The target is ADP-ribose pyrophosphatase from Actinomycetes.

Target sequence: MTYVDPALWYEQLATFYGAASGLITDPAGRILMVKPNYRDGWSLPGGVLEHDERPEVGCAREVLEEVGLAVRPGRLLVLDWVPAGDGRPRPFASFLFDCGTVAAGTPIRLQIEELDEYRFVEPAEADGLFPAWATGRLAAALAARRDGGTVYLPMFRS

Starting minibinder sequence: MSKYSKLVNGSSFKTREEQELAGEVAEQLEARGLDYEEIEEWVYYYLPRDPEKLKARLEMLKKFAEEEAKQ

Backbone model:
């Protein structure tokens, strides 16, 4: 039997980018959001995964880097499959974790090199701050936190 | 012997340099208000097993501490 070089086999496999973010709320249920300085729209604290980085580890790293919070990501609330497009050559698998509630008055250390501001946003207003490609992600995350499950998108994206 | 030497030595860090850096990160996490259980989870699970990334993480935490001390 002829052995196939594993490196050649792996080179041909489908690939996608990975990203992770965290749902962080204050005691009033307002959602911690950040505004990147390089694009329109707000997002949850988060970013792209590094090589060989587990999504929950990347979530913890990005939250620490962007807002100075050393969280322990909990359950995966949303997996959002974002197809390739608009100049991006591969899909993203976007992982959104439950990062719990921060106490009132917890200092936020914003990474000003990439972020313009942060805000704790009322849930009713928060969904409209996201860019169009992330529509419905926050609502799915809040439902998953409330109900105890995990939501796969885009299957339920409206 | 660092306060966190036993914890980092019992973790999956491969080198003495990594263990020392992870111990310093653990001290910075304590200074930020994490309790021992939270620090243990970070050391075991969230910290990278890469000395350059550990150095970067440590430097970032030290910068946070410096900025907060000015306030």
């Amino acid at each position: 039997m002829t052995y196939v070089d594993p490196a050649l086999w792996y080179e041909q496999l489908a690939t996608f980018y990975g990203a992770a973010s965290g749902l962080i709320t204050d005691p009033a249920g307002r959602i911690l959001m950040v505004k990147p300085n390089y694009r329109d729209g707000w997002s949850l604290p988060g970013g792209v995964l590094e090589h060989d980085e587990r999504p929950e580890v990347g979530c913890a790293r990005e939250v620490l880097e962007e807002v100075g919070l050393a969280v322990r990501p909990g359950r995966l609330l949303v997996l959002d499959w974002v197809p390739a497009g608009d100049g991006r050559p591969r899909p993203f698998a976007s992982f959104l974790f439950d990062c719990g509630t921060v106490a009132a008055g917890t200092p936020i250390r914003l990474q000003i090199e990439e972020l313009d501001e942060y805000r704790f946003v009322e849930p009713a207003e928060a969904d409209g701050l996201f860019p169009a490609w992330a529509t419905g992600r926050l609502a799915a995350a809040l439902a998953a936190r409330r109900d105890g499950g995990t939501v796969y998108l885009p299957m339920f994206r409206s | 012997m660092s306060k966190y030497s036993k914890l980092v030595n019992g973790s999956s860090f491969k080198t003495r340099e990594e263990q020392e850096l992870a111990g310093e990160v653990a001290e910075q996490l304590e200074a930020r208000g994490l309790d021992y259980e939270e620090i243990e989870e970070w050391v075991y699970y969230y910290l990278p097993r890469d000395p350059e990334k550990l150095k970067a993480r440590l430097e970032m935490l030290k910068k946070f501490a410096e900025e907060e001390a000015k306030q």

Nothing here was measured: every structure and every outcome is a computed prediction.

## Trial 1: Glu67→Asp

The binder's Glu67, on helix 4, only grazed the target's Arg109. Glu67→Asp kept the negative charge on a shorter side chain.

The edited design came out about level in the prediction, so the starting design remained the reference, the running best on which each edit was made. Asp67 had no lasting contact with the target, and the original touch had probably contributed little.

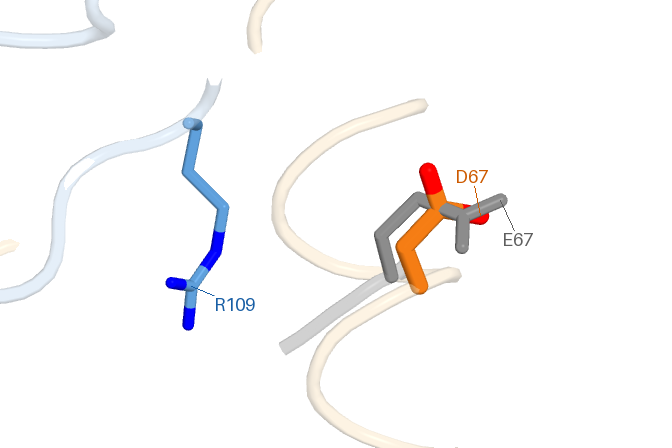
Glu67→Asp is shown near the target's Arg109, with the old side chain in gray, the new one in orange and the target residue in blue. Here and below, any dashes link polar atoms that lie close in one sampled model; the text counts only contacts that most of the models share.

## Trial 2: Tyr46→His

On binder helix 3, Tyr46 lay against the target's Glu56, Val57, Ala60, Arg72 and Pro73, and hydrogen-bonded to the Pro73 backbone. Tyr46→His substituted a smaller, more polar ring.

This was a poorer predicted binder, and the edit was dropped. The model could not place the design confidently on the target. Histidine may have been too short to cover the same patch and reach the backbone.

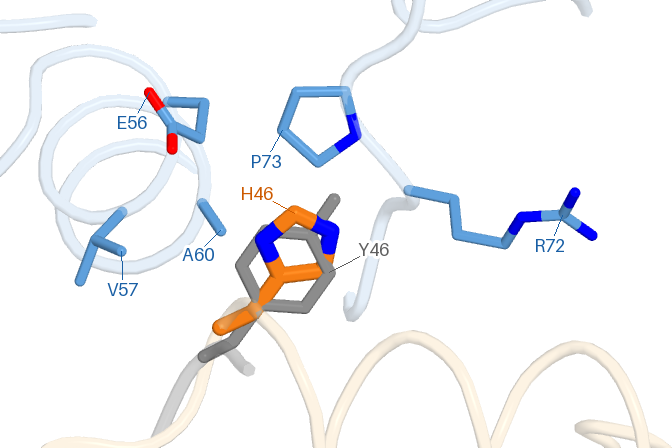
Tyr46→His is shown with the target's Glu56, Val57, Ala60, Arg72 and Pro73.

## Trial 3: Tyr46→Asp

Tyr46→Asp replaced the same binder ring, which spanned the target surface from Glu56 to Pro73, with a short acidic side chain.

By the model, the design was less likely to bind, so Tyr46 stayed. Again no reliable binding arrangement emerged. A negative charge near the target's Glu56 could be unfavorable, but the simpler inference from both edits was that this site needed a large ring.

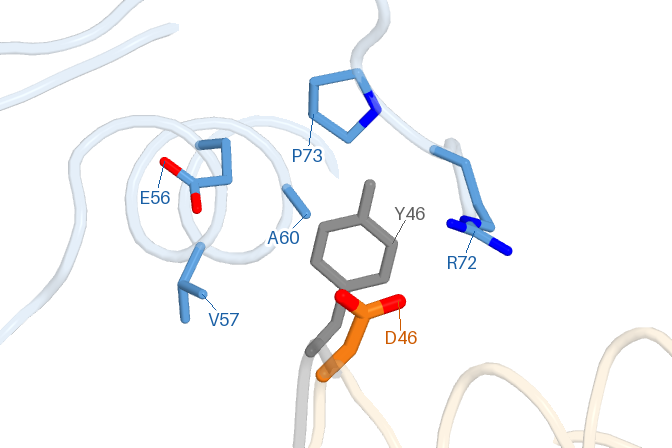
Tyr46→Asp appears beside the target's Glu56, Val57, Ala60, Arg72 and Pro73.

## Trial 4: Glu38→Thr

Glu38, also on binder helix 3, rested against the target's Arg72. Glu38→Thr exchanged a flexible acid for a compact, neutral side chain with a hydroxyl.

The edit was expected to enhance affinity, and this design became the reference. Thr38 stayed against Arg72 and added a hydrogen bond to it, while the binder's Glu37 gained packing and a salt bridge with the same arginine. Packing was lost between the binder's Leu34 and the target's Ala70, and between the binder's Trp42 and the target's Val71. The smaller residue may have let Arg72 settle among better-placed partners.

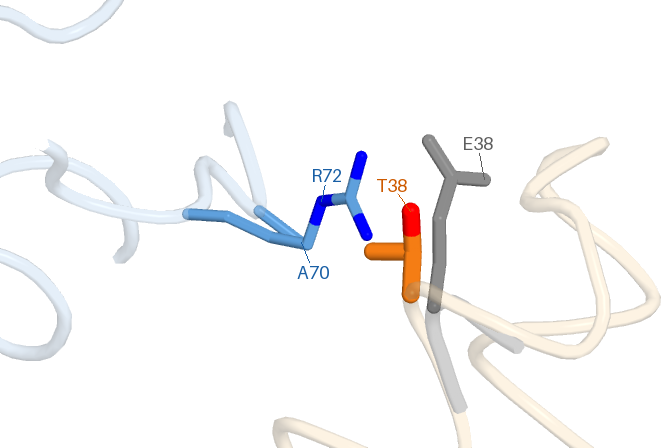
Glu38→Thr is drawn with the target's Ala70 and Arg72.

## Trial 5: Trp42→Tyr

Trp42, on binder helix 3, sat against the target's Ala60, Leu64 and Ala70 and hydrogen-bonded to its Val71 backbone. Trp42→Tyr offered a different aromatic ring that can also donate a hydrogen bond.

The design came out far behind in the prediction and was set aside. Its placement on the target was uncertain. Tyrosine's narrower ring and differently positioned donor probably could not reproduce tryptophan's fit.

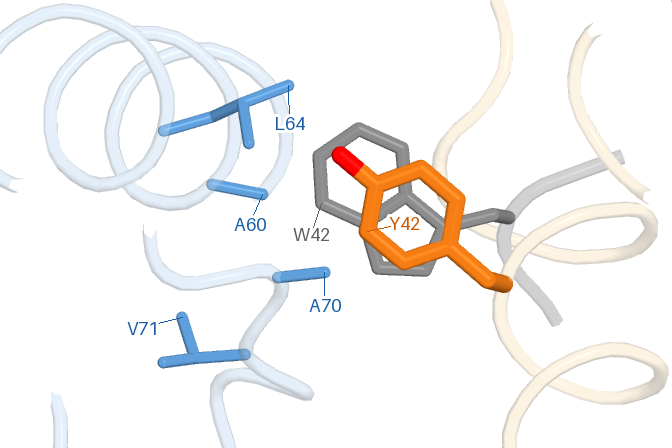
Trp42→Tyr is shown among the target's Ala60, Leu64, Ala70 and Val71.

## Trial 6: Arg49→Lys

Arg49 lay in a binder loop, without any persistent contact with the target. Arg49→Lys traded one positive side chain for another.

By the model, binding was about as likely as before, and the reference was unchanged. Lys49 did not engage the target either, which probably explained the indifference.

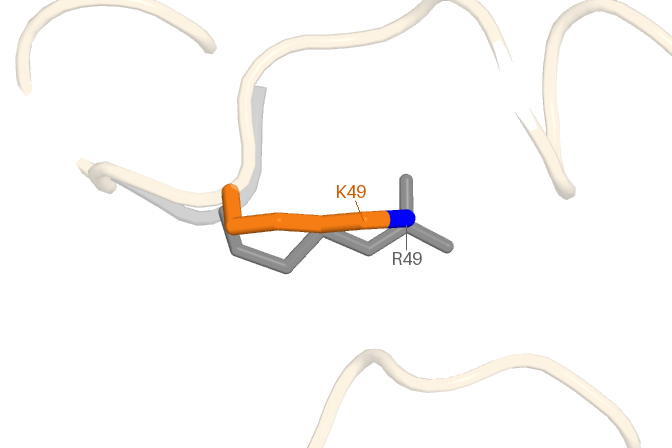
Arg49→Lys is shown with no target residue near enough to draw.

## Trial 7: Glu24→Asp

Glu24→Asp shortened an acidic side chain on binder helix 2 that had no regular partner on the target.

Expected affinity stayed about the same, and the edit was not carried forward. Asp24 likewise formed no stable contact, so the interface presumably had little to respond to.

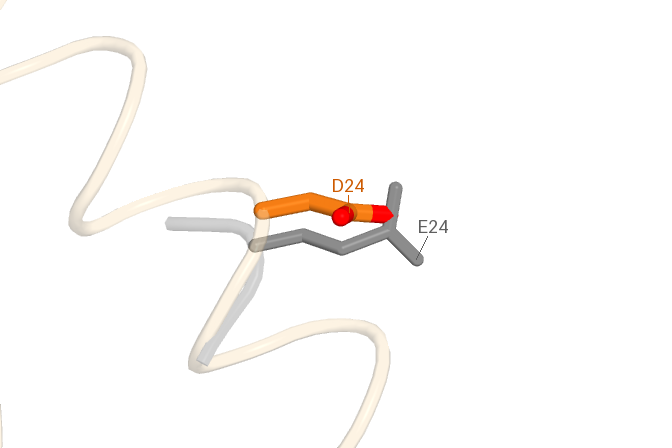
Glu24→Asp appears without target residues, as none lies close enough.

## Trial 8: Leu29→Tyr

Leu29, on binder helix 2, just brushed the target's Ala70. Leu29→Tyr introduced a larger, aromatic side chain with a polar tip.

The result was a much poorer predicted binder, and Leu29 was retained. The model found no convincing way to dock it. The faint original contact did not explain so large an effect, though tyrosine may have crowded the binder's own helices or the interface.

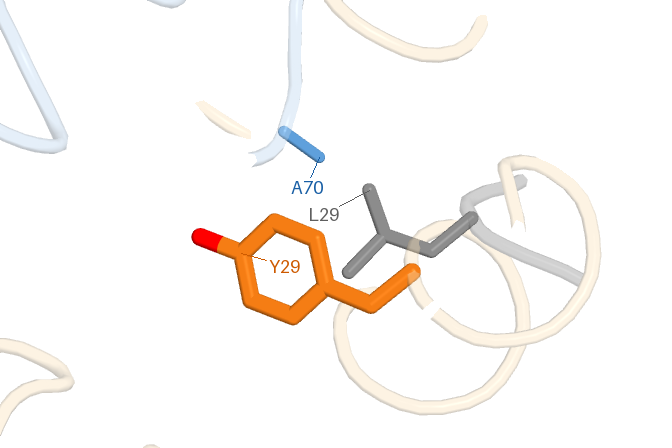
Leu29→Tyr is drawn beside the target's Ala70.

## Trial 9: Trp42→Met

Trp42→Met put a flexible hydrophobic chain in place of the binder ring that covered the target's Ala60, Leu64 and Ala70 and bonded to its Val71 backbone.

This was expected to reduce affinity sharply, so the reference stood. No trustworthy complex was predicted. Methionine has neither a broad ring nor a side-chain hydrogen-bond donor, which suggested that hydrophobicity alone was not enough here.

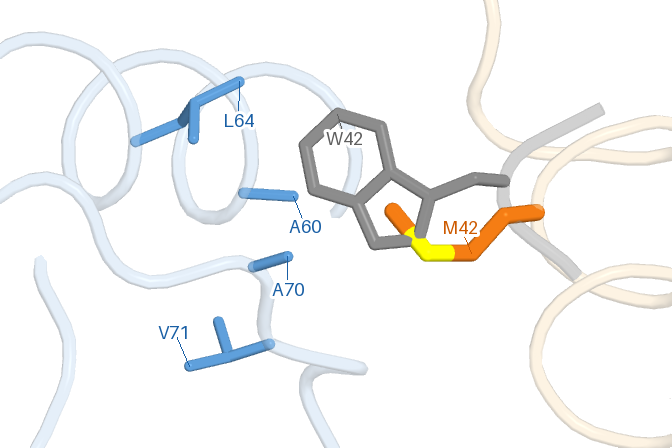
Trp42→Met is shown with the target's Ala60, Leu64, Ala70 and Val71.

## Trial 10: Leu34→Gly

Leu34, in the loop between binder helices 2 and 3, made only glancing contact with the target's Ala70 in the reference. Leu34→Gly removed its side chain entirely.

The design came out far ahead in the prediction and became the reference, now carrying Thr38 and Gly34. Gly34 itself still only skimmed Ala70, but its neighbors changed. The binder's Leu29 now pressed against the target's Leu64 and Ala70, and the binder's Arg32 also reached Leu64. In exchange, Arg32 lost a hydrogen bond to the target's Gly68 backbone, and the binder's Glu37 and Trp42 stopped packing against the target's Arg72 and Ala70, respectively.

Glycine takes up little room and permits backbone angles that other residues resist. Either property could have let helix 2 sit more snugly on the target.

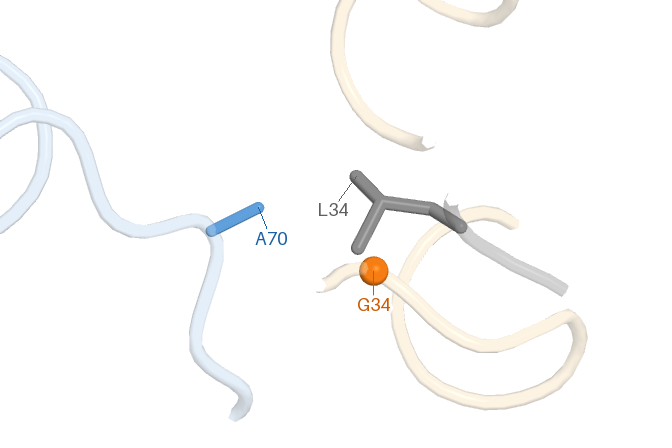
Leu34→Gly appears next to the target's Ala70.

## Trial 11: Trp42→Tyr

In the new reference, the binder's Trp42 lay against the target's Ala60 and Leu64 and still bonded to its Val71 backbone. Trp42→Tyr was tried in this setting.

By the model, the design was less likely to bind, and it was not kept. Tyr42 hydrogen-bonded to the Ala60 backbone instead and leaned on the target's Ala70. A salt bridge between the binder's Arg57 and the target's Glu65 also disappeared. Tyrosine found partners this time, but apparently could not make up for leaving Leu64 and Val71.

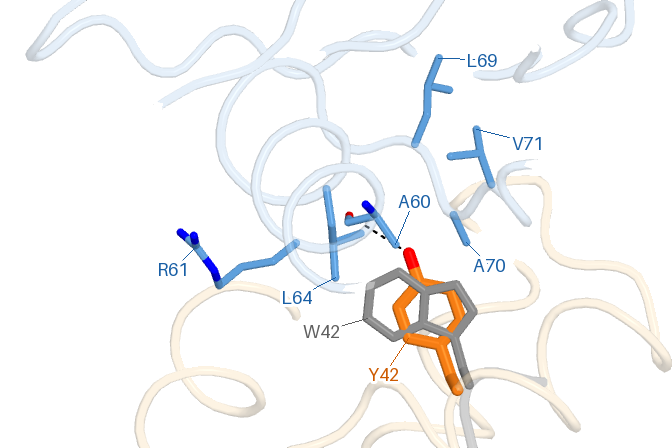
Trp42→Tyr is drawn with the target's Ala60, Arg61, Leu64, Leu69, Ala70 and Val71.

## Trial 12: Arg32→Gln

Arg32, on binder helix 2, stretched across the target's Leu64, Gly68, Leu69 and Ala70, and its backbone hydrogen-bonded to that of Ala70. It also sat near a like charge, the target's Arg109. Arg32→Gln made it shorter and neutral.

The design was a far poorer predicted binder, so Arg32 stayed. Gln32 merely grazed Arg109. Despite some new packing by the binder's Trp42 and Tyr46, its Leu29 came away from the target's Leu64 and Ala70, and its Thr38 from the target's Val71. Arginine's coverage of the target loop seemed to outweigh any repulsion.

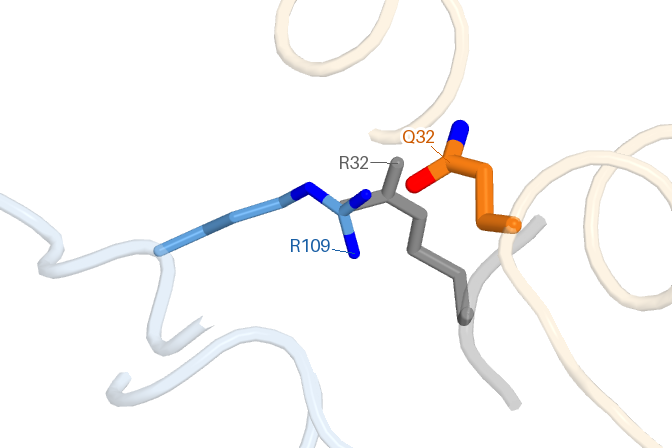
Arg32→Gln is shown near the target's Arg109, with the old binder superimposed on the new pose.

## Trial 13: Thr38→Trp

The binder's Thr38 now nestled against the target's Val71 and Arg72. Thr38→Trp placed the largest side chain at this helix 3 position.

The edit was expected to reduce affinity greatly and was discarded. The model gave no dependable placement for the binder. Together with the earlier preference for threonine over glutamate, this suggested limited room beside the target loop.

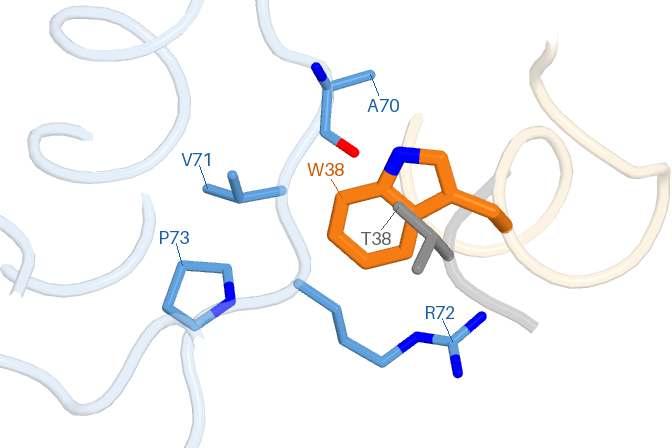
Thr38→Trp appears with the target's Ala70, Val71, Arg72 and Pro73.

## Trial 14: Trp42→Gln

Trp42→Gln removed the binder ring lying on the target's Ala60 and Leu64, while retaining a side-chain donor that might bond to its Val71 backbone.

The design fell far behind in the prediction, leaving the reference as it was. Gln42 made only faint contact with Ala60 and Val71. The binder's Glu67 gained packing against the target's Arg109, but salt bridges from the binder's Arg57 and Glu68 to the target's Glu65 and Arg109, respectively, were lost. The donor probably needed a broad, rigid ring to hold it in place.

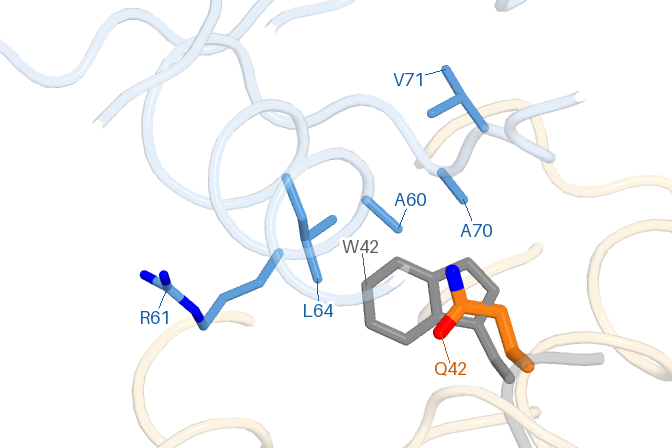
Trp42→Gln is shown among the target's Ala60, Arg61, Leu64, Ala70 and Val71.

## Trial 15: Arg32→Lys

Arg32→Lys preserved the charge and much of the length of the binder residue lying across the target's Leu64 and its loop from Gly68 to Ala70.

By the model, this design was much less likely to bind, and it was dropped. Lys32 only brushed Gly68 and Ala70. The binder's Arg57 lost its salt bridge to the target's Glu65, and the binder's Glu68 left the target's Pro107. Charge alone appeared insufficient, perhaps because lysine lacks arginine's flat guanidinium group, which can lie along a surface.

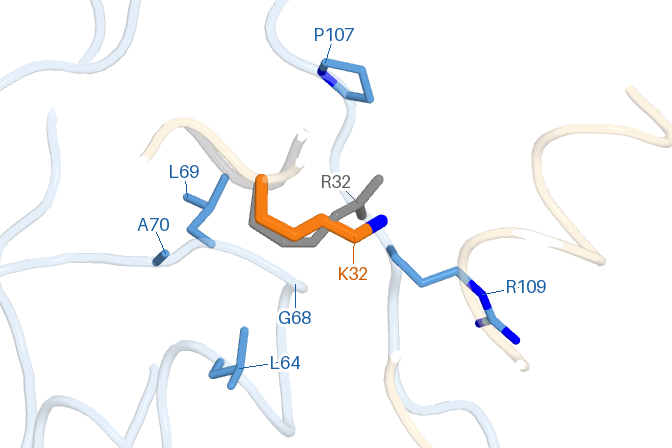
Arg32→Lys is drawn with the target's Leu64, Gly68, Leu69, Ala70, Pro107 and Arg109.

## Trial 16: Leu29→Ile

The binder's Leu29 rested on the target's Leu64 and Ala70. Leu29→Ile kept its size and hydrophobicity but moved the branch closer to the backbone.

The outcome was a much poorer predicted binder, so leucine remained. Ile29 held on to Ala70 but lost Leu64. The binder's Arg32 regained its hydrogen bond to the target's Gly68 backbone, yet no longer packed against Leu64, Gly68 or Leu69. As with tyrosine here, a different shape may have disturbed the seating of helix 2.

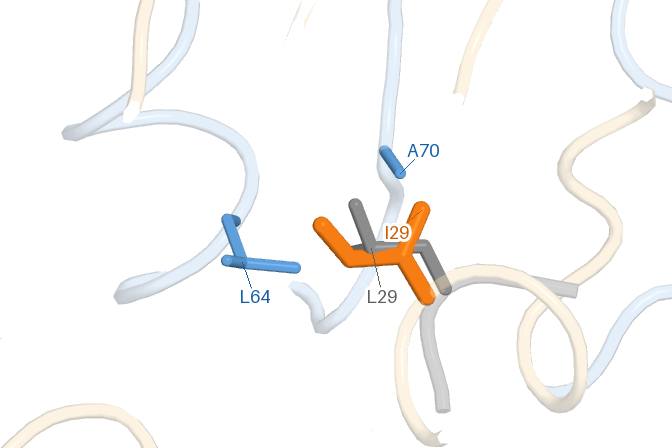
Leu29→Ile appears beside the target's Leu64 and Ala70.

## Trial 17: Arg32→Leu

Arg32→Leu offered a shorter, purely hydrophobic side chain where the binder met the target's largely nonpolar Leu64, Gly68, Leu69 and Ala70.

The design came out far behind in the prediction and was not adopted. Leu32 instead contacted the target's Arg109, through packing and a backbone hydrogen bond. The binder's Thr38 and Tyr45 gained hydrogen bonds to the target's Arg72 and Arg54, but the binder's Leu29, Thr38 and Glu68 lost packing against the target's Ala70, Val71 and Pro107, respectively. Like glutamine and lysine, leucine seemed to lack the reach and shape to cover the loop.

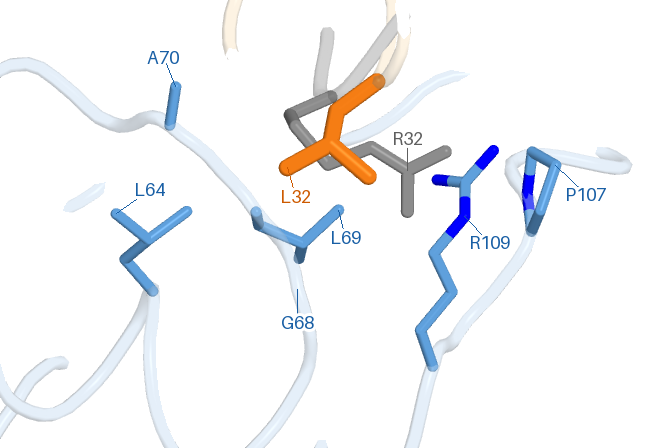
Arg32→Leu is shown with the target's Leu64, Gly68, Leu69, Ala70, Pro107 and Arg109.

## The resulting design

The best design came from trial 10 and carried Glu38→Thr and Leu34→Gly. It was a far better predicted binder than the starting design, with a confidently modelled interface.

Final sequence: MSKYSKLVNGSSFKTREEQELAGEVAEQLEARGGDYETIEEWVYYYLPRDPEKLKARLEMLKKFAEEEAKQ

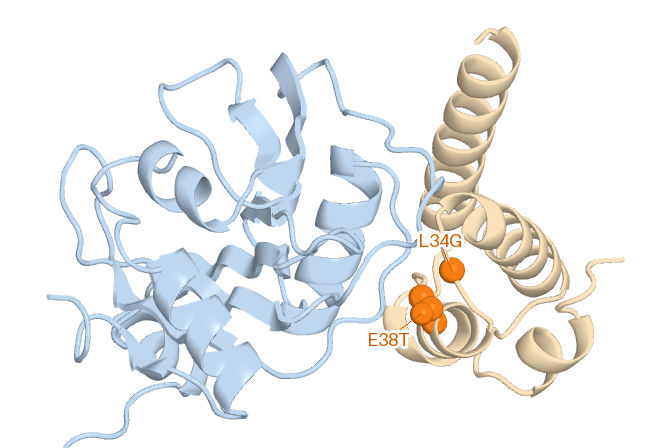
The whole final complex is shown with the target in pale blue, the binder in pale orange and the side chains that differ from the start as orange spheres.

## What this target wants from a binder

The predictions favored close coverage of the target's Ala60 and Leu64 and the adjoining loop from Gly68 to Pro73. On binder helix 3, that meant tryptophan at position 42, combining a broad ring with a hydrogen bond to the target's Val71 backbone, and tyrosine at 46, against the target's Val57, Ala60 and Pro73. On helix 2, it meant leucine at 29 and a long, flat-tipped arginine at 32, both reaching the target's Leu64. Smaller residues were preferred nearby: threonine at 38 beside the target's Arg72, and glycine at 34, which seemed to help its neighbors make contact.

Around this center, the binder's Met60 and Leu61 also covered the target's Leu64, and its Phe64 lay against the target's Arg109. Salt bridges joined the binder's Glu37, Arg57 and Glu68 to the target's Arg72, Glu65 and Arg109, respectively. None of these binder positions was edited, so their individual worth remained untested.

Conservative edits at binder positions 24, 49 and 67 made little predicted difference. What the predictions disfavored was bulky rings at 29 or 38, smaller polar residues at 46, and every replacement tried at 32 or 42. At the heart of this interface, even swaps as mild as Leu29→Ile and Arg32→Lys carried a large predicted cost.